The target is a DUF6585 family protein from Actinomycetes, possibly a single domain of it.

Target sequence: MQRAVTDAQLPQALAALQAGHRLVFGELWMTWFEVGSPRKSGPWTQVNQVSISDGRLSVDVVGRWFALTSALVSDIPNFLIFEALATHLSRVHGGSRH

Starting antibody Fv, numbered sequentially along each chain: VH: EVQLVESGGGLVQPGGSLRLSCAASGFTISDYEMHWVRQAPGKGLEWVASIDLEEDSISYADSVKGRFTISADTSKNTAYLQMNSLRAEDTAVYYCARGHIYISGDGYSLFFPYWGQGTLVTVSS VL: DIQMTQSPSSLSASVGDRVTITCRASQSIGNILAWYQQKPGSAPSLLIYSASILQSGVPSRFSGSRSGTDFTLTISSLQPEDFATYYCQQSYSGSPFTFGQGTKVEIK

Folding the sequences together gives this model.
């Protein structure tokens, strides 16, 4: 069950995740429990931080010096929705130490 | 759609050389780990070599170290396996595969969700 | 090197049977194990990663579990298309990545 997120409102996207759907943002994807790309994935419990540097979005893991996944912001459809969901889910699952 | 197409297999005598190609489409190989896995006739799977172009790292199985070289040409989106000093025990179908890493509390789990259809290498007198 | 020992080496079962295949690691590897299906003449196809997580598109009749160093692949109700050879694969501590020797499932 996979959905491309092109024009979804943030509440609708959140409800889809809670219903068990996978949301797709170009090459990046997420579910309620996981985030990833075709190369790397992992649970939100391993996510330390979601950051943007030099035009790239990165999803960083706890205790690692490299990103779980990253992509150019220009390559992420609905980037602001992705960033908001990723920040929320990393906090909900306690992957951040904040 | 992700596709991997191996080529370059064939019949070769012991001590000879062969170069395998893995043409990739649907993704850019420089962003991924590429692997070679072989299967001798009627036998199981054996990992051979890996290249991670993003992390600039290469690894080999002990059985092929010093004889095989994995490489890539990003302009052709193609990975290669140069096989030198071939032996009868190198006879196998050679698969190219794209790796995926799942990061958990247990560590890094590497597995292969994408495989080519393989190319047969036969080393015989 | 970490050795993966599969059992049985082959089995025959009827459509609808529950089938279990076991893979034992020579040391602790956590959940760092994948399962593959291979049909004759084809490349392997990923079924399960991280011991128990189903790959996208794999039917729910497939499941995986771990008890210590023993890993189990279960097919809850065997189908005709499940005739194949199954391999486990570990990647604990990086290379070398090792596979079990395979389990051939014949439908009869």
């Amino acid at each position: 069950m996979q959905r491309a997120v092109t024009d979804a409102q943030l509440p609708q996207a959140l409800a889809a995740l809670q219903a068990g759907h996978r949301l797709v943002f170009g090459e990046l994807w997420m579910t309620w429990f996981e985030v990833g790309s075709p190369r790397k994935s992992g649970p939100w419990t391993q996510v330390n931080q979601v950051s943007i540097s030099d035009g790239r979005l990165s999803v960083d893991v706890v205790g690692r010096w490299f990103a779980l996944t990253s992509a150019l912001v220009s390559d992420i459809p609905n980037f602001l929705i992705f960033e908001a969901l990723a920040t929320h889910l990393s906090r909900v699952h306690g992957g951040s130490r904040h | 759609e992700v596709q991997l197409v191996e080529s370059g297999g064939g019949l070769v005598q012991p001590g000879g050389s062969l170069r395998l190609s893995c043409a990739a489409s649907g993704f850019t190989i420089s962003d991924y780990e590429m692997h070679w896995v072989r299967q001798a006739p009627g036998k199981g799977l054996e990992w051979v070599a890996s290249i991670d172009l993003e992390e600039d790292s290469i690894s080999y199985a002990d059985s092929v170290k010093g004889r095989f070289t994995i490489s890539a040409d990003t302009s052709k989106n193609t990975a290669y396996l140069q096989m030198n000093s071939l032996r009868a025990e190198d006879t196998a179908v050679y698969y190219c595969a794209r790796g995926h890493i799942y990061i958990s509390g247990d560590g890094y789990s590497l597995f292969f969700p994408y495989w080519g259809q393989g190319t047969l290498v036969t080393v015989s007198s | 090197d970490i050795q993966m020992t599969q059992s049985p080496s082959s089995l025959s079962a009827s459509v609808g049977d529950r089938v279990t295949i076991t893979c034992r690691a020579s040391q602790s590897i956590g959940n760092i194990l994948a399962w593959y299906q291979q049909k004759p003449g084809s490349a392997p196809s990923l079924l399960i990663y991280s011991a128990s997580i189903l790959q996208s598109g794999v039917p729910s009749r497939f499941s995986g579990s771990r008890s210590g160093t023993d890993f189990t692949l279960t097919i809850s109700s065997l189908q005709p298309e499940d005739f194949a050879t199954y391999y486990c694969q570990q990647s604990y501590s990086g290379s070398p990545f090792t596979f079990g020797q395979g389990t051939k499932v014949e439908i009869k």

All structures and binding outcomes here are computational predictions, and none has been measured.

Problem 1. In the starting design, VH I103 in CDR-H3 makes a backbone hydrogen bond with target S41 and rests against target V61 and L68. VH G105 grazes target Q46. What does VH I103F+G105Y do?

Solution. Predicted binding is about the same, so the starting design remains the running best. VH F103 keeps the backbone bond and hydrophobic contacts and also reaches target K40 and F66, while VH Y105 lies against target Q46. Larger side chains seem to fit here, but the added contact brings no net gain.

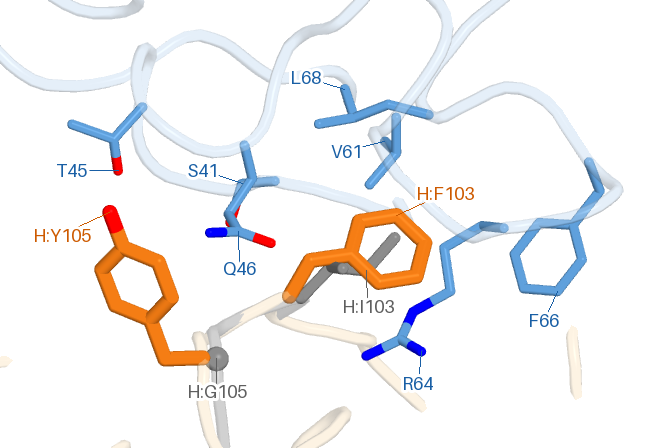
VH I103F+G105Y near target S41, Q46, V61, F66 and L68, with old side chains gray, new ones orange and target residues blue. Each close-up shows one of several predicted models, with close polar atoms joined by dashes; the text counts only contacts that most of the models share.

Problem 2. VH Y102 lies across target E34, S41, G42 and P43, all in strands. How does VH Y102Q fare?

Solution. It is a poorer predicted binder, and its position on the target is too uncertain to read contacts from. Target G42 has no side chain, which probably leaves a flat patch that a ring covers better than a flexible amide does.

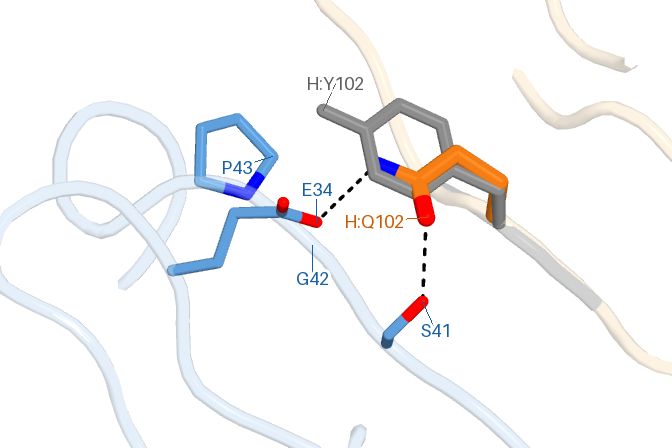
VH Y102Q beside target E34, S41, G42 and P43.

Problem 3. VH E33, in CDR-H1, makes only glancing contact with target R39. What follows from VH E33V, which removes its charge?

Solution. Predicted binding hardly moves, and the substitution is dropped. The valine is just as peripheral. Target R39 already forms salt bridges with VH D52 and E54, which may make another acid unnecessary.

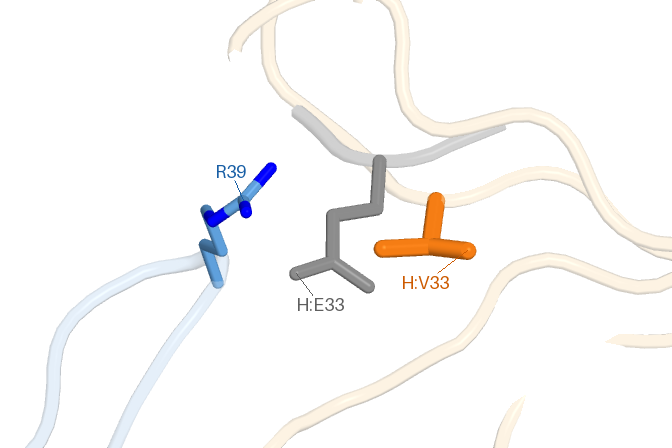
VH E33V next to target R39.

Problem 4. VH Y32 sits against the target loop residues P38 and R39, and VH S104 brushes target Q46 and R64. What is the effect of VH Y32F+S104T?

Solution. Predicted binding is stronger, and this design becomes the running best. VH F32 keeps the same partners, suggesting that the ring does the work without needing a hydroxyl. VH T104 only skims target Q46, and VH H100 loses its packing against target P38. These contacts do not explain the gain, and neither substitution can be credited alone.

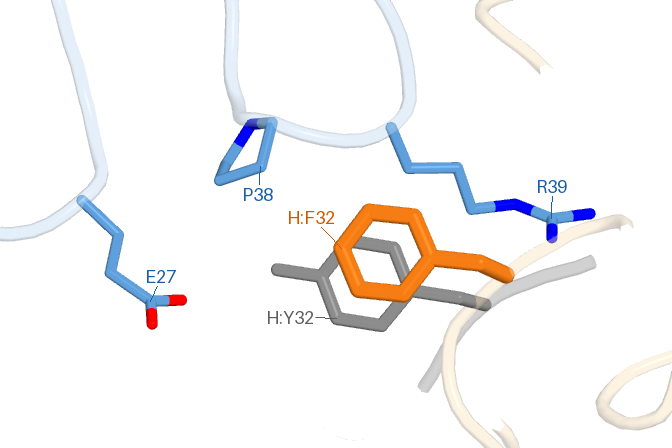
VH Y32F with target E27, P38 and R39.

Problem 5. VH I101 forms backbone-to-backbone hydrogen bonds with target R39 and S41 and leans on target K40. Its neighbor VH Y102 covers the patch around target G42. How does VH I101Y+Y102Q compare with the running best?

Solution. Predicted binding is much weaker, with no reliable model of the complex. VH Y102Q was already unfavorable by itself, so losing that ring is a likely contributor. The share due to VH I101Y is unknown.

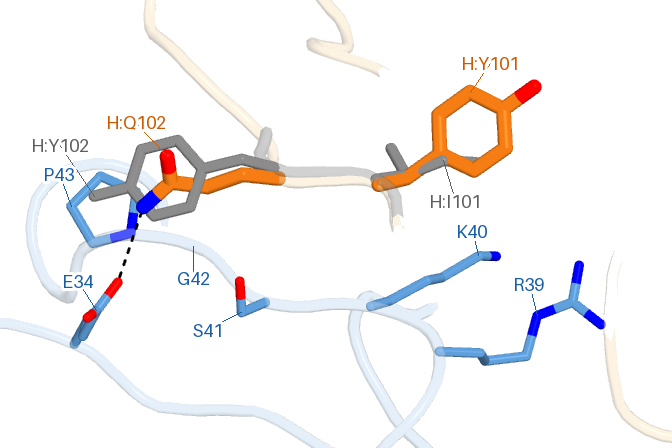
VH I101Y+Y102Q alongside target E34 and R39 through P43.

Problem 6. VH F32 contacts target P38 and R39, while VH G107 lies at the fringe of target R64. What happens with VH F32W+G107N?

Solution. The pair is computed to be strongly unfavorable, and the binder cannot be placed with confidence. Tryptophan may be too bulky beside the target loop, or CDR-H3 may need the backbone freedom of glycine. This design cannot separate those possibilities.

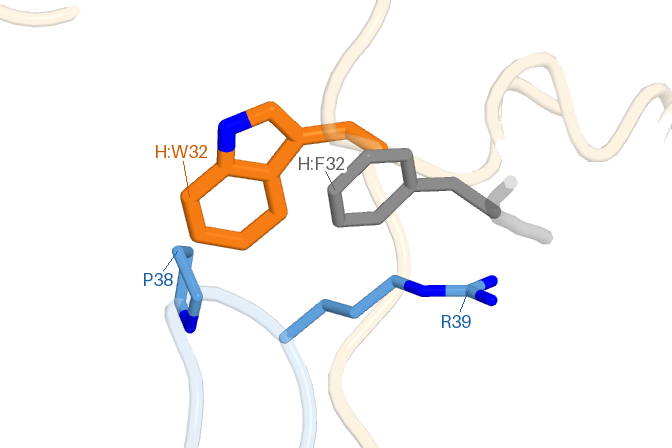
VH F32W by target P38 and R39.

Problem 7. VH Y108 hydrogen-bonds to target R64 and nestles against both that arginine and target F66. What comes of VH Y108D?

Solution. Predicted binding is much stronger, and the substitution joins VH Y32F+S104T in the running best. VH D108 forms a salt bridge with target R64, and VH T104 gains a backbone hydrogen bond to the same residue. Pairing the charge of this loop arginine appears to be worth more than the lost aromatic packing.

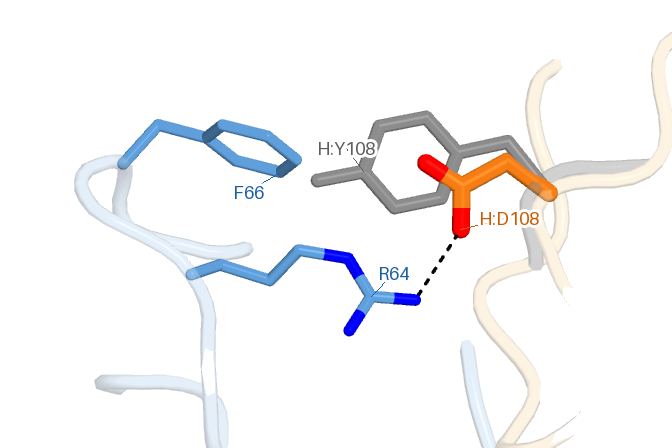
VH Y108D with target R64 and F66.

Problem 8. VL S56, in CDR-L2, is just within reach of target R22. How does VL S56D affect the design?

Solution. Predicted binding is essentially unchanged, and the serine stays. VL D56 does form a salt bridge with target R22. At the edge of an interface, such a pair may only repay the cost of taking both charges partly out of water.

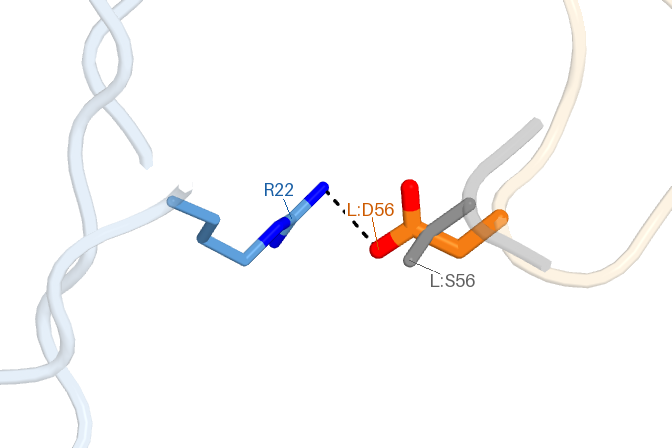
VL S56D near target R22.

Problem 9. In the running best, VH Y102 rests on target S41, G42 and P43. What does the substitution VH Y102L do?

Solution. This design is a far poorer predicted binder. VH L102 still meets target S41 and G42 but no longer reaches P43. Since both polar glutamine and nonpolar leucine fall short, the patch probably rewards the flat shape and reach of the ring more than hydrophobicity alone.

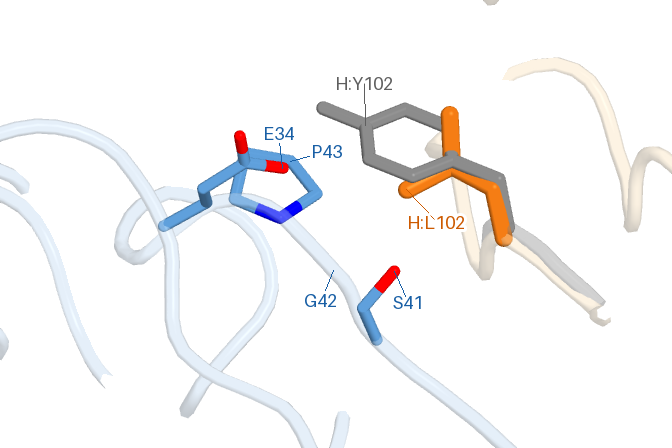
VH Y102L against target E34, S41, G42 and P43.

Problem 10. VH G105 has only a passing contact with target Q46, in a helix, and VH S109 has no consistent target partner. How does VH G105K+S109L fare?

Solution. The pair is computed to be favorable and is carried into the running best. Neither new side chain engages the target more than the old one did, but VH E54 gains packing against target R39, and VL Y49 against target E34. The effect may be indirect, through the shape of CDR-H3, and cannot be assigned to either substitution.

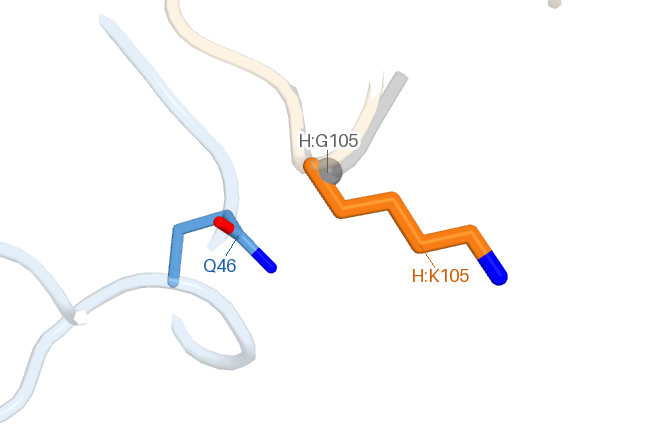
VH G105K beside target Q46.

Problem 11. VH T104 lightly touches target Q46, and VL G30 makes no lasting contact with the target. What results from VH T104S+VL G30Y?

Solution. Predicted binding stays level, so the running best stands. VH S104 makes a backbone hydrogen bond to target R64, and VL Y30 finds no partner. VH E54 loses its packing on target R39, and VH Y102 loses a hydrogen bond it makes to target E34 in the running best. Threonine does not look essential at VH 104, though the second substitution leaves some doubt.

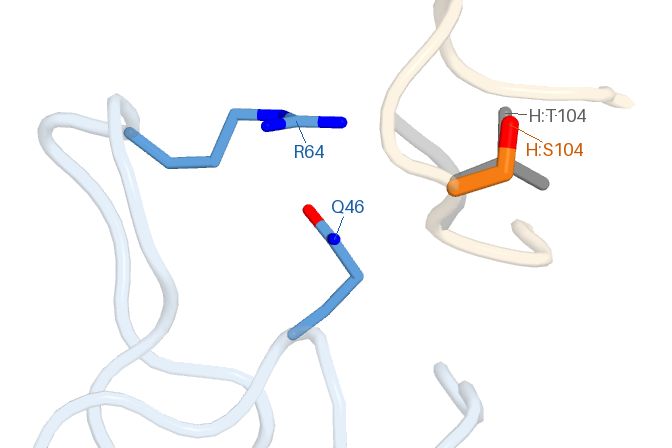
VH T104S with target Q46 and R64.

Problem 12. VH D108 pairs with target R64, and the framework residue VL Y49 both contacts and hydrogen-bonds to target E34. What is the outcome of VH D108K+VL Y49L?

Solution. Predicted binding is weaker. VH K108 lies against target F66 with no salt bridge, and VL L49 no longer holds the target. Replacing the acid with a positive charge near an arginine is a plausible cause, but the lost tyrosine contacts could matter too.

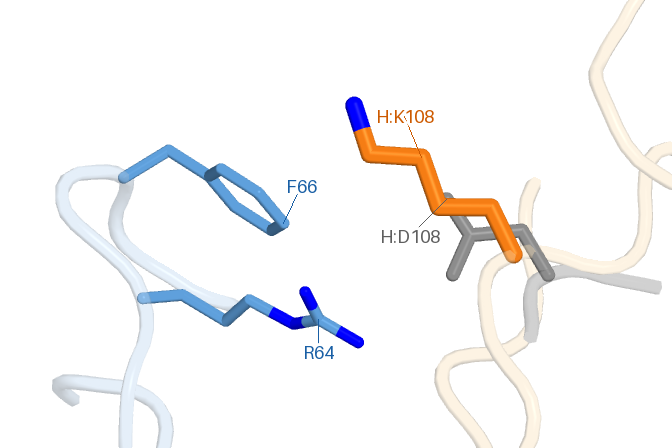
VH D108K near target R64 and F66.

Problem 13. In the running best, VH D31 only grazes target R39. VH I101 bonds through its backbone to target R39 and S41 and touches K40. What about VH D31N+I101F?

Solution. There is no clear change in predicted binding, and neither substitution is kept. VH N31 stays marginal. VH F101 preserves the backbone bonds and adds contact with target R39, while VL Y49 loses its packing on target E34. VH 101 seems to act mainly through its backbone, leaving some freedom in the side chain.

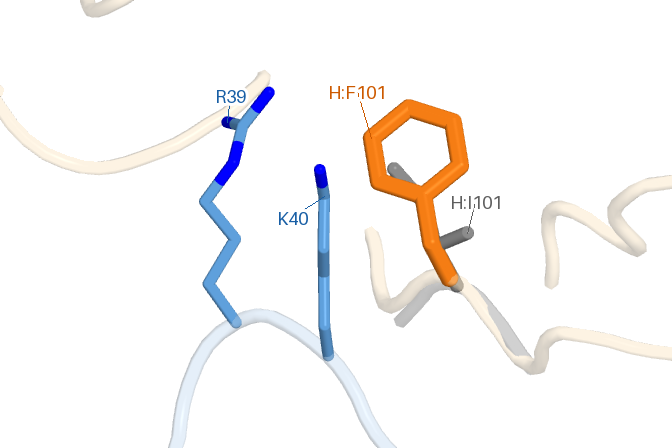
VH I101F next to target R39 and K40.

Problem 14. VH D52, in CDR-H2, forms a salt bridge with target R39. VH Y102 hydrogen-bonds to target E34 and covers S41, G42 and P43. How does VH D52Y+Y102D compare?

Solution. The combination is computed to be unfavorable. VH Y52 touches and hydrogen-bonds to target R39, but the salt bridges from VH 52 and E54 are gone, with VH E33 forming one instead. VH D102 hydrogen-bonds to target S41, yet gives up the ring's packing and puts a negative charge near target E34. Either substitution could account for the loss.

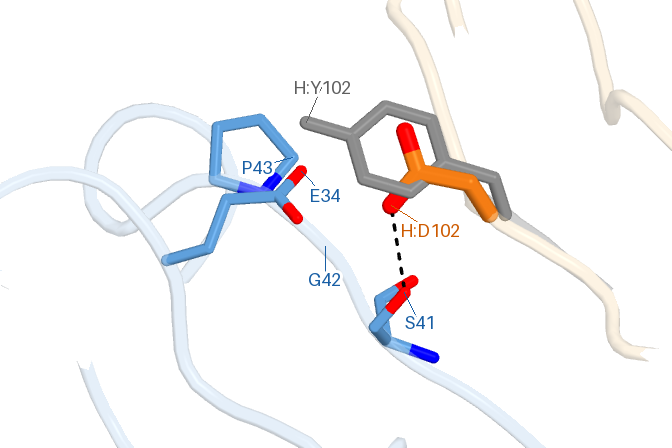
VH Y102D with target E34, S41, G42 and P43.

Problem 15. VH E55 is on the margin of target R39. VH H100 hydrogen-bonds to the backbone of target P38, R39 and S41 and to the S41 side chain, and rests against R39 and K40. What does VH E55Y+H100P do?

Solution. Predicted binding is far weaker, and no dependable pose emerges. Proline cannot donate hydrogen bonds and restricts the backbone, so it is the likelier cause, although it was not tried alone.

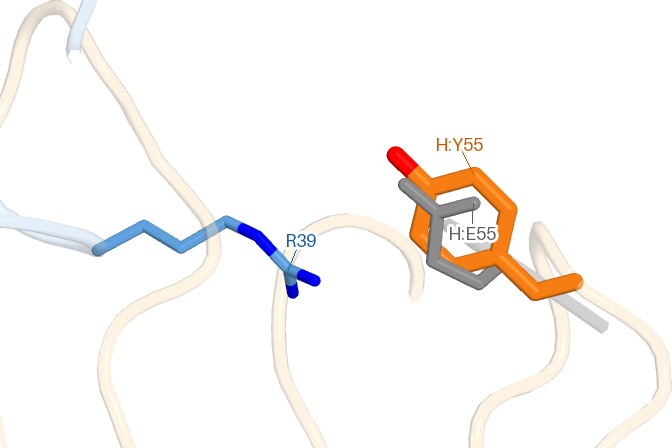
VH E55Y near target R39, with the variant laid onto the earlier design's pose.

The best design overall comes from Problem 10 and carries VH Y32F+S104T+G105K+Y108D+S109L, with VL unchanged. Its predicted binding is much stronger than that of the starting design, and its interface is modelled with confidence.

Final sequence: VH: EVQLVESGGGLVQPGGSLRLSCAASGFTISDFEMHWVRQAPGKGLEWVASIDLEEDSISYADSVKGRFTISADTSKNTAYLQMNSLRAEDTAVYYCARGHIYITKDGDLLFFPYWGQGTLVTVSS VL: DIQMTQSPSSLSASVGDRVTITCRASQSIGNILAWYQQKPGSAPSLLIYSASILQSGVPSRFSGSRSGTDFTLTISSLQPEDFATYYCQQSYSGSPFTFGQGTKVEIK

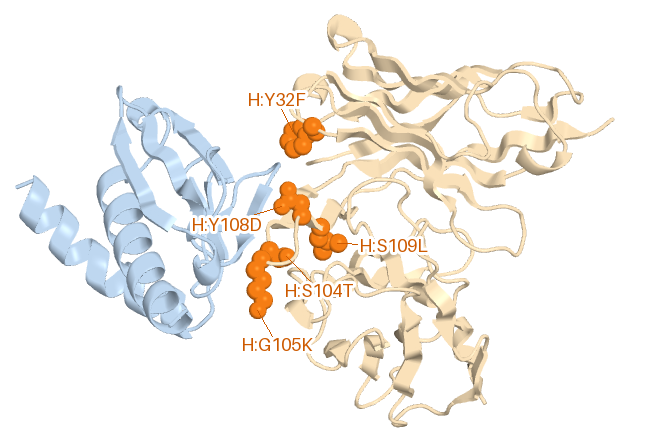
The whole final complex, with the target pale blue, the binder pale orange and side chains that differ from the start as orange spheres.

The predictions favor a binder whose CDR-H3 runs along target P38 to P43. VH H100 supplies side-chain hydrogen bonds, while VH 101 and 103 pair with the target backbone and appear to accept isoleucine or phenylalanine. VH 103 also covers the hydrophobic target V61 and L68. VH 102 does best as tyrosine, spread over target G42 and P43, and shares target E34 with VL Y49 and I53.

The models also favor acids facing two target loop arginines: VH D52 and E54 for R39, and VH D108 for R64, the clearest gain from a single substitution. A phenylalanine at VH 32 suits target P38 and R39. Adding an acid at VL 56 or removing one at VH 33 makes little predicted difference.

The predictions argue most clearly against giving up the ring at VH 102. With less certainty, because each came paired with another substitution, they also disfavor proline at VH 100, lysine at VH 108, tryptophan at VH 32, asparagine at VH 107, and losing VH D52 or VL Y49.